The target was a putative quinol monooxygenase from Alteromonadaceae.

Target sequence: GRSDAFTRGGFAIMPHATAPLSLMLYVVEKEVSLKKIILSGYIDVPNDQIKLVKSALPKHIELTQQENGCLTFKVTQRTNEPNIFDVYEEFVDKEAFEKHQKRVSNSDWGIASKNALRHYVITEV

Starting antibody Fv, numbered sequentially along each chain: VH: QVQLQQSDAELVKPGASVKISCKASGYTFTRYLIHWAKQKPEQGLEWIGYIKPADGETKYNEKFKGKATLTADKSSSTAYMQLNSLTSEDSAVYFCKRSGLDHWGQGTTLTVSS VL: DIQMTQSPASLSVSVGETVTITCRASENIWDKLAWYQQKQGKSPQLLVYAADNLEDGVPSRFSGSGSGTQYSLKINSLQSEDFGSYYCQHLFFIPWTFGGGTRLEIK

The predicted pose of the binder on its target:
């Protein structure tokens, strides 16, 4: 996977003209920026899998919120459409997001939700 | 039954702009994204971007920023793509698609010719 | 951007044969891959989503497989209606790029 620590759009903080060399070296190192990852949308769970997905959800939320680099993680079942779960996720960088994807693929949630239709978009910001 | 009906083929001159429409029916328009794709005969398919009709949020493939502008009209359940500063490279078939991968418009052929 | 390398670009085969089309992603796309069939002059039609889930109404002779960066579409016992173009698309980070396509021709 690509590390966003050195990729496109690096932010530079320009020190004042008289800044000492150690500050300038620190600023150069800080120009390497991390792009936040946002996943937003919903999933559509087959009717015969809703109960299994619901039962796995509390642990999935708990484990995800404990992951390093997880900034926000929300999964909410709609009241009027019980097969639809709204999803909003923020991770500090791509590395954190991909570690999350790897853990989920082998998790109870990942297994329970494998056949869900995914209506979300993943972006770097 | 879900339908996405696109506007008719267009023949336009270089430098002009065109606005392609995608009228949705058979589902709640504001609950799904509308994606757009470009297809040239020899170059395959390219994803252009999406619009979220509920609030107007858009995301674009960087290649199409400045070229395409996506909008939606909730009252008419219609999504639009405007293409600006047309050149022969914009000649293609353009598709709208509802999120979920399974509902495509019929395509709109754009020909840019002097 | 994630690049999708699809092969072969074209294939000439007979009815009844078994065909495999492959797509390679430039990075792990975590099974977020769709396969489409497109007849000339028509919009694409979804065959497989999430790498190995067959879309409703698609004949069982089609199957998807793969993980990580390597994915395949297999067509067992080709029928005359299966000739046309095939595309993969990843649905990981935007932009959602497509493979270059495979034109499947009779003979």
């Amino acid at each position: 996977g690509r590390s966003d620590a050195f990729t496109r759009g690096g932010f530079a903080i320009m020190p004042h003209a008289t800044a000492p060399l150690s500050l300038m070296l620190y600023v150069v190192e800080k120009e390497v920026s991390l792009k936040k990852i946002i996943l937003s949308g919903y999933i559509d769970v087959p009717n015969d899998q809703i109960k299994l997905v619901k039962s796995a959800l509390p642990k999935h939320i708990e484990l995800t919120q404990q992951e390093n680099g997880c900034l926000t993680f929300k999964v909410t079942q709609r009241t009027n459409e019980p097969n639809i779960f709204d999803v909003y996720e923020e991770f500090v960088d791509k590395e954190a997001f991909e570690k999350h994807q790897k853990r989920v693929s082998n998790s109870d949630w990942g297994i329970a939700s494998k056949n869900a239709l995914r209506h979300y978009v993943i972006t770097e910001v | 039954q879900v339908q996405l009906q696109q506007s008719d083929a267009e023949l336009v001159k270089p430098g002009a702009s065109v606005k392609i429409s995608c009228k949705a029916s058979g589902y709640t328009f504001t609950r799904y994204l509308i994606h757009w794709a470009k297809q040239k005969p020899e170059q395959g398919l390219e994803w252009i971007g999406y619009i979220k009709p509920a609030d107007g949020e858009t995301k674009y493939n960087e290649k199409f920023k400045g070229k395409a502008t996506l909008t939606a009209d909730k009252s008419s359940s219609t999504a639009y793509m405007q293409l600006n500063s047309l050149t022969s490279e914009d000649s293609a078939v353009y598709f709208c698609k509802r999120s979920g991968l399974d509902h495509w418009g019929q395509g709109t052929t754009l020909t840019v010719s002097s | 951007d994630i690049q999708m390398t699809q092969s072969p670009a074209s294939l000439s085969v007979s009815v009844g044969e078994t065909v495999t089309i492959t797509c390679r992603a430039s990075e792990n796309i975590w099974d977020k891959l769709a396969w489409y069939q497109q007849k000339q002059g028509k919009s694409p039609q979804l065959l497989v989503y999430a790498a190995d889930n067959l879309e409703d109404g698609v004949p069982s002779r089609f199957s998807g497989s793969g993980s990580g960066t390597q994915y395949s579409l297999k067509i067992n016992s080709l029928q005359s209606e299966d000739f046309g173009s095939y595309y993969c698309q990843h649905l990981f980070f935007i932009p959602w790029t497509f493979g270059g396509g495979t034109r499947l021709e009779i003979k």

All structures and effects on binding here were computed, so treat them as plausible guesses rather than measurements.

## Variant 1: light-chain N28R

Light-chain N28, in CDR-L1, only grazed target E98. Once N28R was in the sequence, predicted affinity was far lower. The complex could not be modelled reliably, and so slight an original contact did not explain the drop.

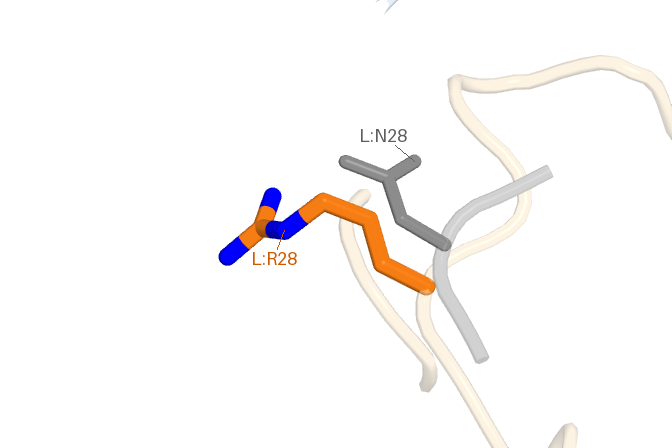
Light-chain N28R, with the old side chain gray and the new one orange; target residues, blue when shown, were too distant to draw. Throughout, dashed lines are the polar contacts of just the one model drawn; only those that persist from model to model count as bonds in the text.

## Variant 2: heavy-chain S99D

Heavy-chain S99, in CDR-H3, brushed target Y42 and H119. The computed binding call for S99D was essentially no change, so the template kept serine. Aspartate made the same marginal contacts, apparently adding little, while light-chain K32 lost its hydrogen bond to target Q101.

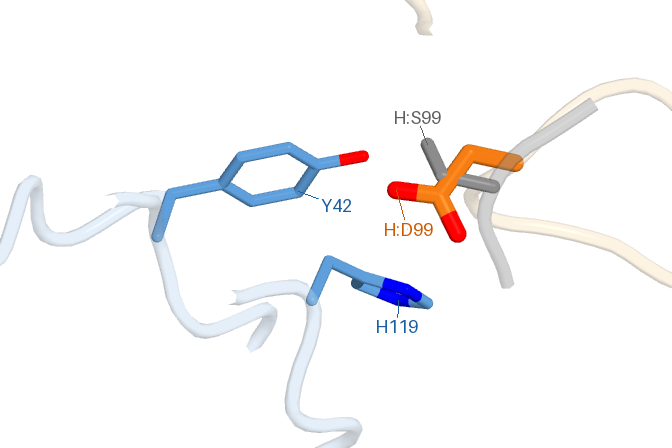
Heavy-chain S99D beside target Y42 and H119.

## Variant 3: light-chain Y49W

Light-chain Y49, a framework residue, rested against target L117. The modelled interaction between the target and the Y49W variant suffered. No dependable pose emerged, though the larger indole may have fitted poorly where tyrosine had sat.

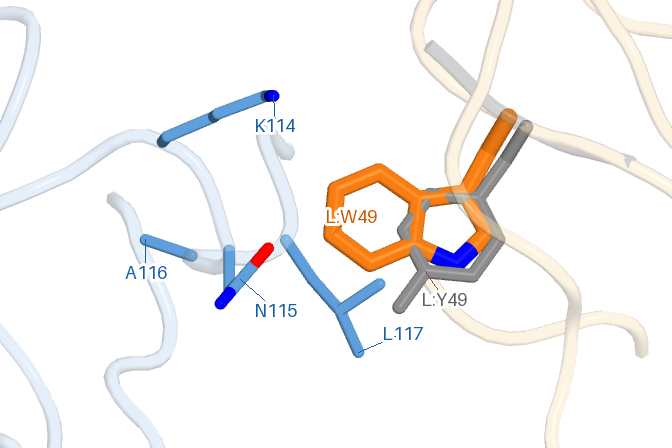
Light-chain Y49W with target K114, N115, A116 and L117.

## Variant 4: heavy-chain D55N

Heavy-chain D55, in CDR-H2, had no consistent contact with the target. D55N was predicted to weaken binding greatly. The variant's placement was uncertain, and the contacts offered no reason why removing this negative charge mattered.

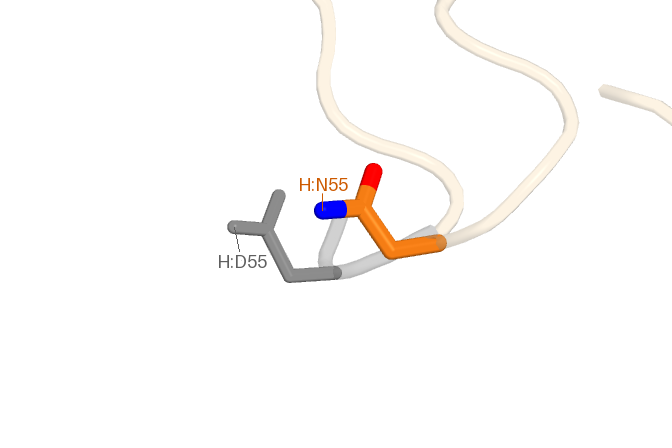
Heavy-chain D55N, with no target residue near enough to draw.

## Variant 5: heavy-chain Y32N + Y50W

Heavy-chain Y32 (CDR-H1) lay against target Y42, and heavy-chain Y50 (CDR-H2) against target V121. With Y32N + Y50W in the sequence, expected affinity was much lower. There was no trustworthy complex to inspect. Losing one aromatic ring, enlarging the other, or both could have been responsible.

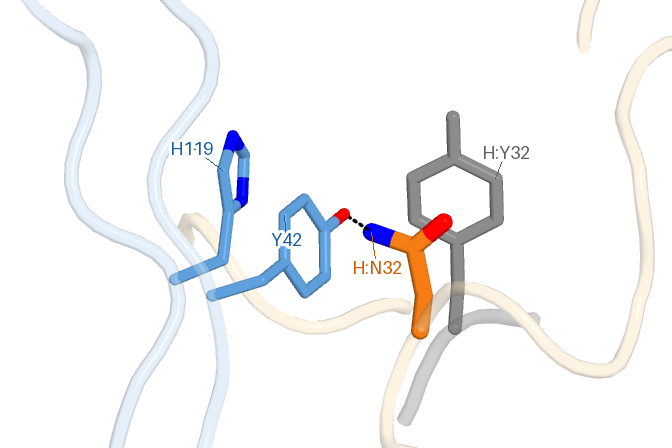
Heavy-chain Y32N near target Y42 and H119.

## Variant 6: heavy-chain S99A + light-chain F93V

Heavy-chain S99 scarcely reached target Y42 and H119, whereas light-chain F93, in CDR-L3, nestled among target I37, K94, F97, I122, T123 and E124. The binding prediction for S99A + F93V was a large loss. No binding mode was well defined. Valine probably could not fill the space left by the ring, although the two substitutions were not separated.

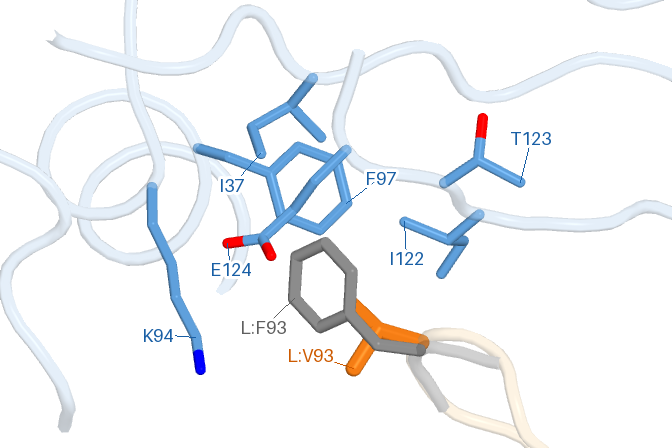
Light-chain F93V laid onto the template's pose, with target I37, K94, F97, I122, T123 and E124.

## Variant 7: heavy-chain G100R

Heavy-chain G100, in CDR-H3, hydrogen-bonded through its backbone to target H119. The predicted interaction suffered badly with G100R. The antibody could not be placed with confidence, perhaps because arginine was too bulky for such a close approach. The starting design remained the template.

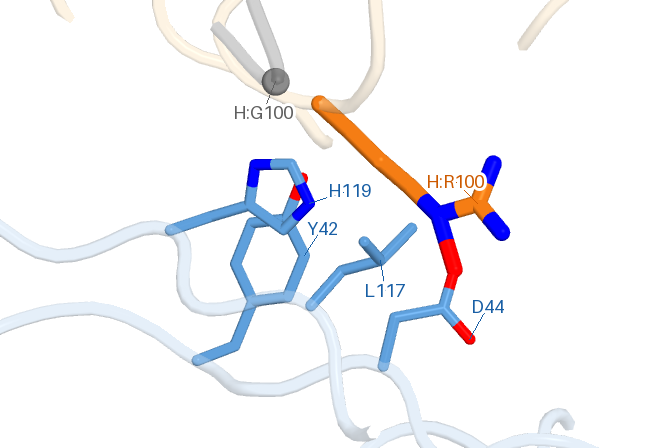
Heavy-chain G100R with target Y42, D44, L117 and H119.

## Variant 8: heavy-chain F29S + S99D + light-chain I94L

Heavy-chain F29 (CDR-H1) had no stable target contact, and heavy-chain S99 skimmed target Y42 and H119. Light-chain I94 (CDR-L3) touched target T123 and shared a backbone-to-backbone hydrogen bond with target I122. F29S + S99D + I94L strengthened predicted binding, and this variant became the template.

Light-chain L94 kept both contacts and also reached target V121, heavy-chain D99 settled against target H119, and heavy-chain S29 still lacked a steady partner. Leucine's different branching may have suited the hydrophobic target strand, but no single substitution could be credited.

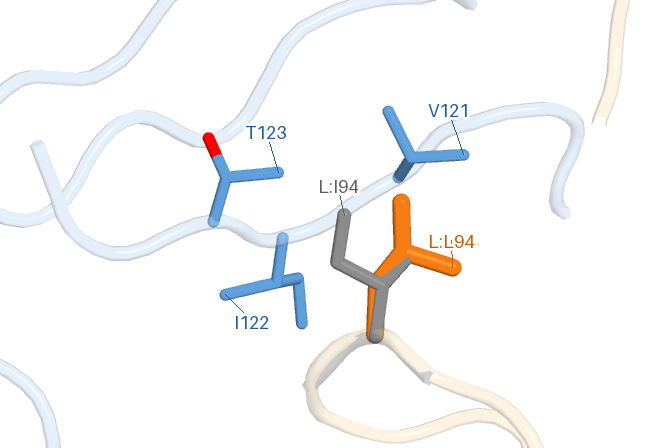
Light-chain I94L along target V121, I122 and T123.

## Variant 9: heavy-chain G100S

In the new template, heavy-chain G100 still made its backbone hydrogen bond to target H119. Once G100S was in place, computed affinity was far higher, and the substitution was carried forward.

Serine only grazed target H119, and heavy-chain Y32 lost its packing there, while light-chain N53 gained a hydrogen bond to the backbone of target K114. These contacts hardly accounted for so large a gain. Serine may have restrained the loop while remaining, unlike arginine, small enough to fit.

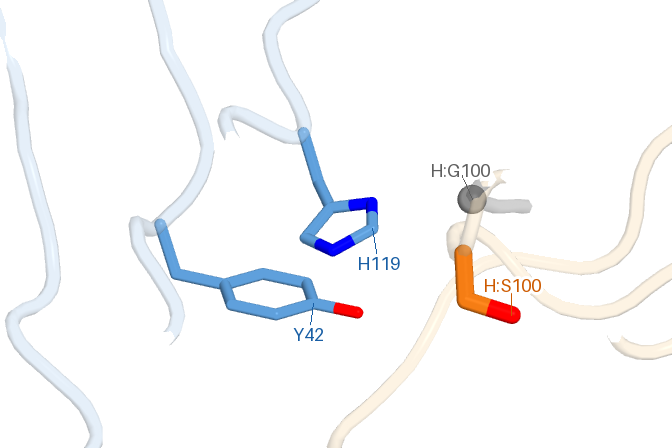
Heavy-chain G100S beside target Y42 and H119.

## Variant 10: light-chain K32S

Light-chain K32, in CDR-L1, hydrogen-bonded to target Q101 and leaned on target I122. The modelled binding call for K32S was a loss. Serine made only a glancing contact with target R118, presumably being too short to reach lysine's partners. Light-chain W30 also lost its packing against target E98, and light-chain N53 its bond to the target K114 backbone.

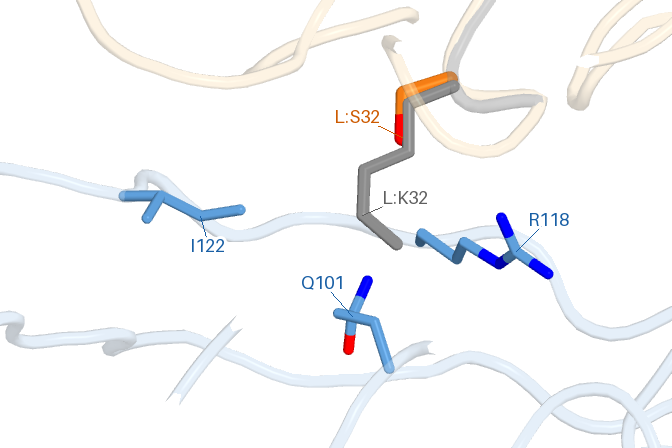
Light-chain K32S with target Q101, R118 and I122.

## Variant 11: light-chain F92Y

Light-chain F92, in CDR-L3, sat against target F97 and I122. The predicted interaction benefited from F92Y, which joined the template.

Tyrosine preserved the ring packing and added hydrogen bonds to target E98 and Q101. Its hydroxyl seemed to suit the polar rim of this hydrophobic patch, enough to outweigh three light-chain losses: the K32 hydrogen bond to target Q101, the D52 salt bridge to target K114, and the N53 bond to that residue's backbone.

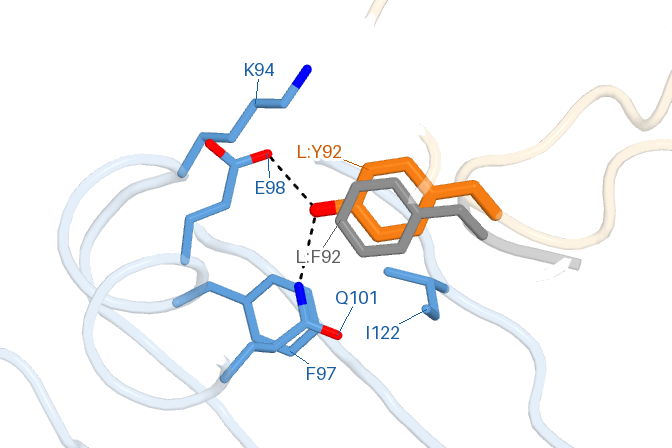
Light-chain F92Y among target K94, F97, E98, Q101 and I122.

## Variant 12: light-chain F93L

Light-chain F93 still occupied the patch formed by target I37, K94, F97, I122, T123 and E124. F93L weakened computed binding. Leucine retained only target K94 and I122, suggesting that hydrophobicity alone was insufficient and that a broad ring was needed to span the site.

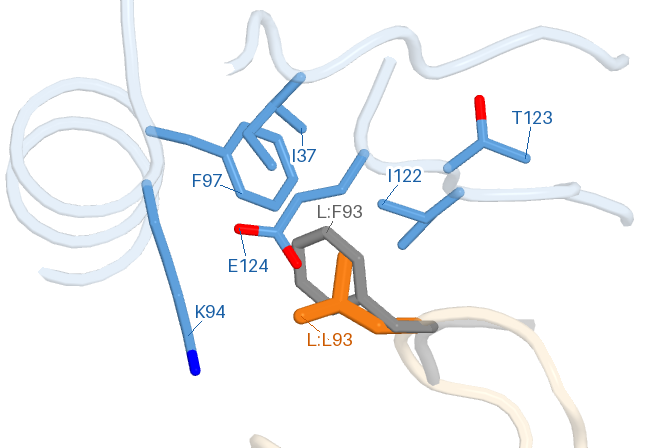
Light-chain F93L with target I37, K94, F97, I122, T123 and E124.

## Variant 13: heavy-chain R31K + D99Q

Heavy-chain R31 (CDR-H1) formed a salt bridge with target E81. Heavy-chain D99 by now hydrogen-bonded to target Y42 and packed against both it and H119. With R31K + D99Q introduced, predicted affinity was lower.

Lysine kept the salt bridge and packed against target E81. Glutamine stayed on target H119 and bonded to the Y120 backbone, but let go of Y42. That loss was a plausible cause, though R31K could also have contributed.

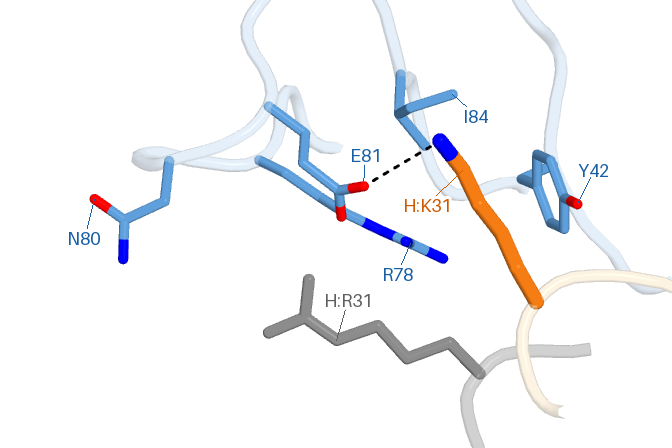
Heavy-chain R31K near target Y42, R78, N80, E81 and I84.

## Variant 14: heavy-chain D102E

Heavy-chain D102, in CDR-H3, made no lasting contact with the target. The binding prediction for D102E was roughly no change, and the template kept aspartate. Glutamate found no steady partner either, consistent with a conservative swap at the periphery.

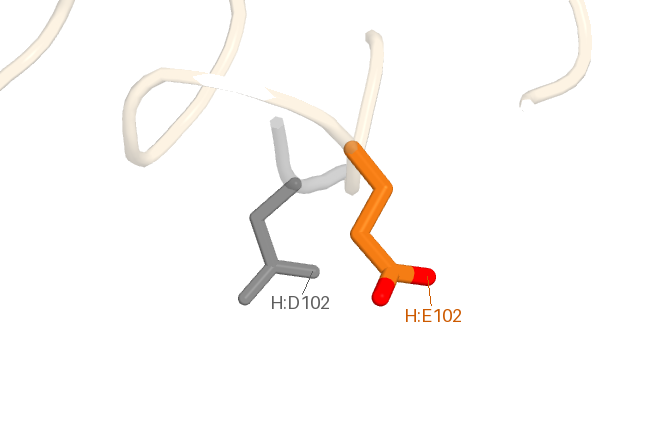
Heavy-chain D102E, with no target residue within drawing range.

## Variant 15: heavy-chain Y50W + K59L

In CDR-H2, heavy-chain Y50 packed against target V121 and heavy-chain K59 lightly touched target T123. The modelled interaction with the Y50W + K59L variant suffered severely. Both new residues made the same contacts as the old, leaving the drop unexplained. Y50W had now appeared in two large losses, which made it suspect, but it was never tested alone.

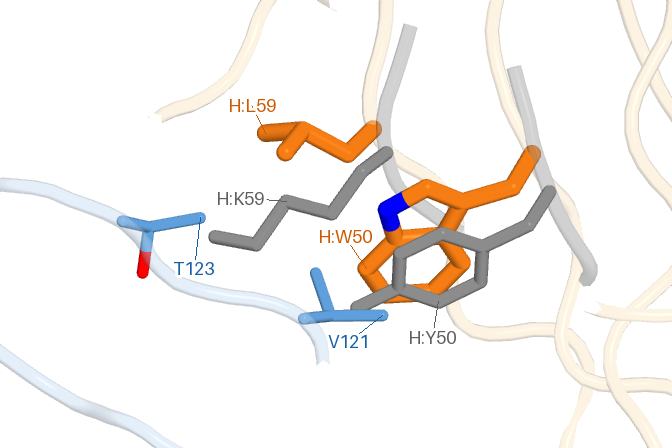
Heavy-chain Y50W + K59L with target V121 and T123.

## Variant 16: heavy-chain A54N

Heavy-chain A54, in CDR-H2, had no regular partner on the target. A54N left expected binding about unchanged and was not kept. Asparagine did not engage the target either, which probably explained the indifference.

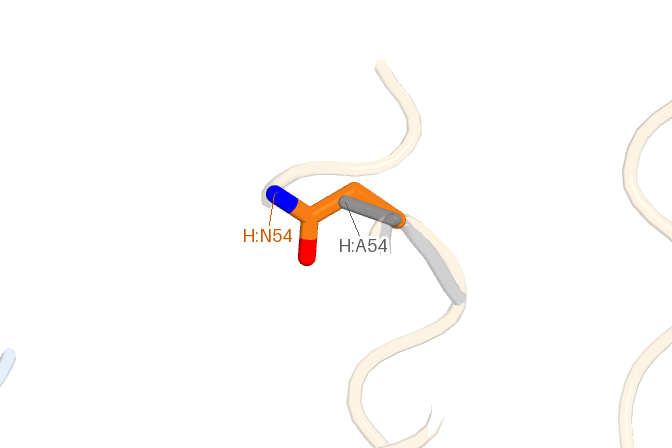
Heavy-chain A54N, with no target residue close enough to show.

## Variant 17: heavy-chain T30K + D102E

Neither heavy-chain T30 (CDR-H1) nor heavy-chain D102 consistently touched the target. Once T30K + D102E was in the sequence, predicted affinity was higher, and both were kept.

Heavy-chain K30 made no steady contact, but E102 now packed against target H119. Heavy-chain S100 gained a hydrogen bond to the target Y120 backbone, light-chain K32 one to target Y120, and light-chain Y49 one to the target N115 backbone. Heavy-chain Y32 lost its packing against target Y42. Since D102E alone had been neutral on this template, T30K probably helped indirectly, by itself or together with the glutamate.

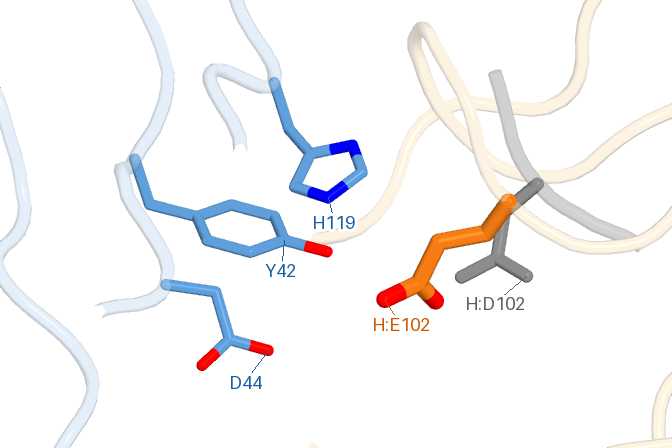
Heavy-chain D102E with target Y42, D44 and H119.

## What the predictions favored

Variant 17 was the best design overall, predicted to bind far better than the start. It carried heavy-chain F29S + T30K + S99D + G100S + D102E and light-chain F92Y + I94L.

Final sequence: VH: QVQLQQSDAELVKPGASVKISCKASGYTSKRYLIHWAKQKPEQGLEWIGYIKPADGETKYNEKFKGKATLTADKSSSTAYMQLNSLTSEDSAVYFCKRDSLEHWGQGTTLTVSS VL: DIQMTQSPASLSVSVGETVTITCRASENIWDKLAWYQQKQGKSPQLLVYAADNLEDGVPSRFSGSGSGTQYSLKINSLQSEDFGSYYCQHLYFLPWTFGGGTRLEIK

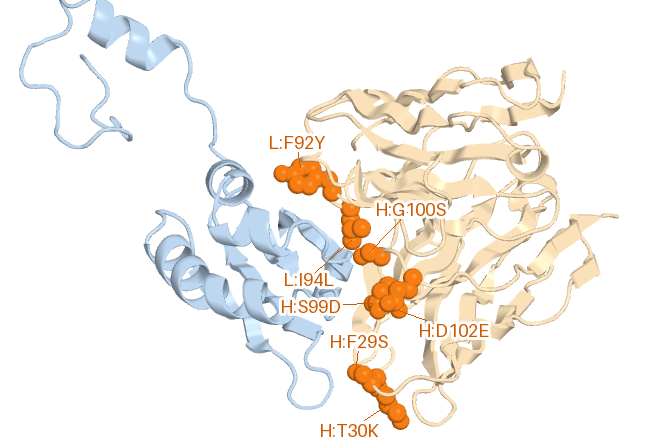
The whole final complex, with the target pale blue, the binder pale orange and the substituted side chains as orange spheres.

The predictions favored a binder that covered the target strand from L117 to E124 and the neighboring helix from K94 to K102. Light-chain CDR-L3 carried much of this interface. It did best with tyrosine at 92 for packing plus hydrogen bonds, phenylalanine at 93 to span its patch, and an aliphatic residue at 94 whose backbone paired with target I122. Light-chain W30 lay on the helix, a long lysine at light-chain 32 reached the strand, and light-chain W96 and heavy-chain Y50 covered target V121.

Around target Y42, H119 and Y120, the preferred heavy-chain combination was aspartate at 99, a small serine at 100 and glutamate at 102, though the two acids featured in gains only alongside other substitutions. Salt bridges lined the final modelled interface: light-chain E27 to target K94, light-chain D52 to target K114, and heavy-chain R31 to target D86.

The predictions argued against shrinking light-chain F93 or K32, placing arginine at heavy-chain 100 or light-chain 28, swapping heavy-chain D55 for asparagine, and putting tryptophan at light-chain 49 or, less certainly, heavy-chain 50.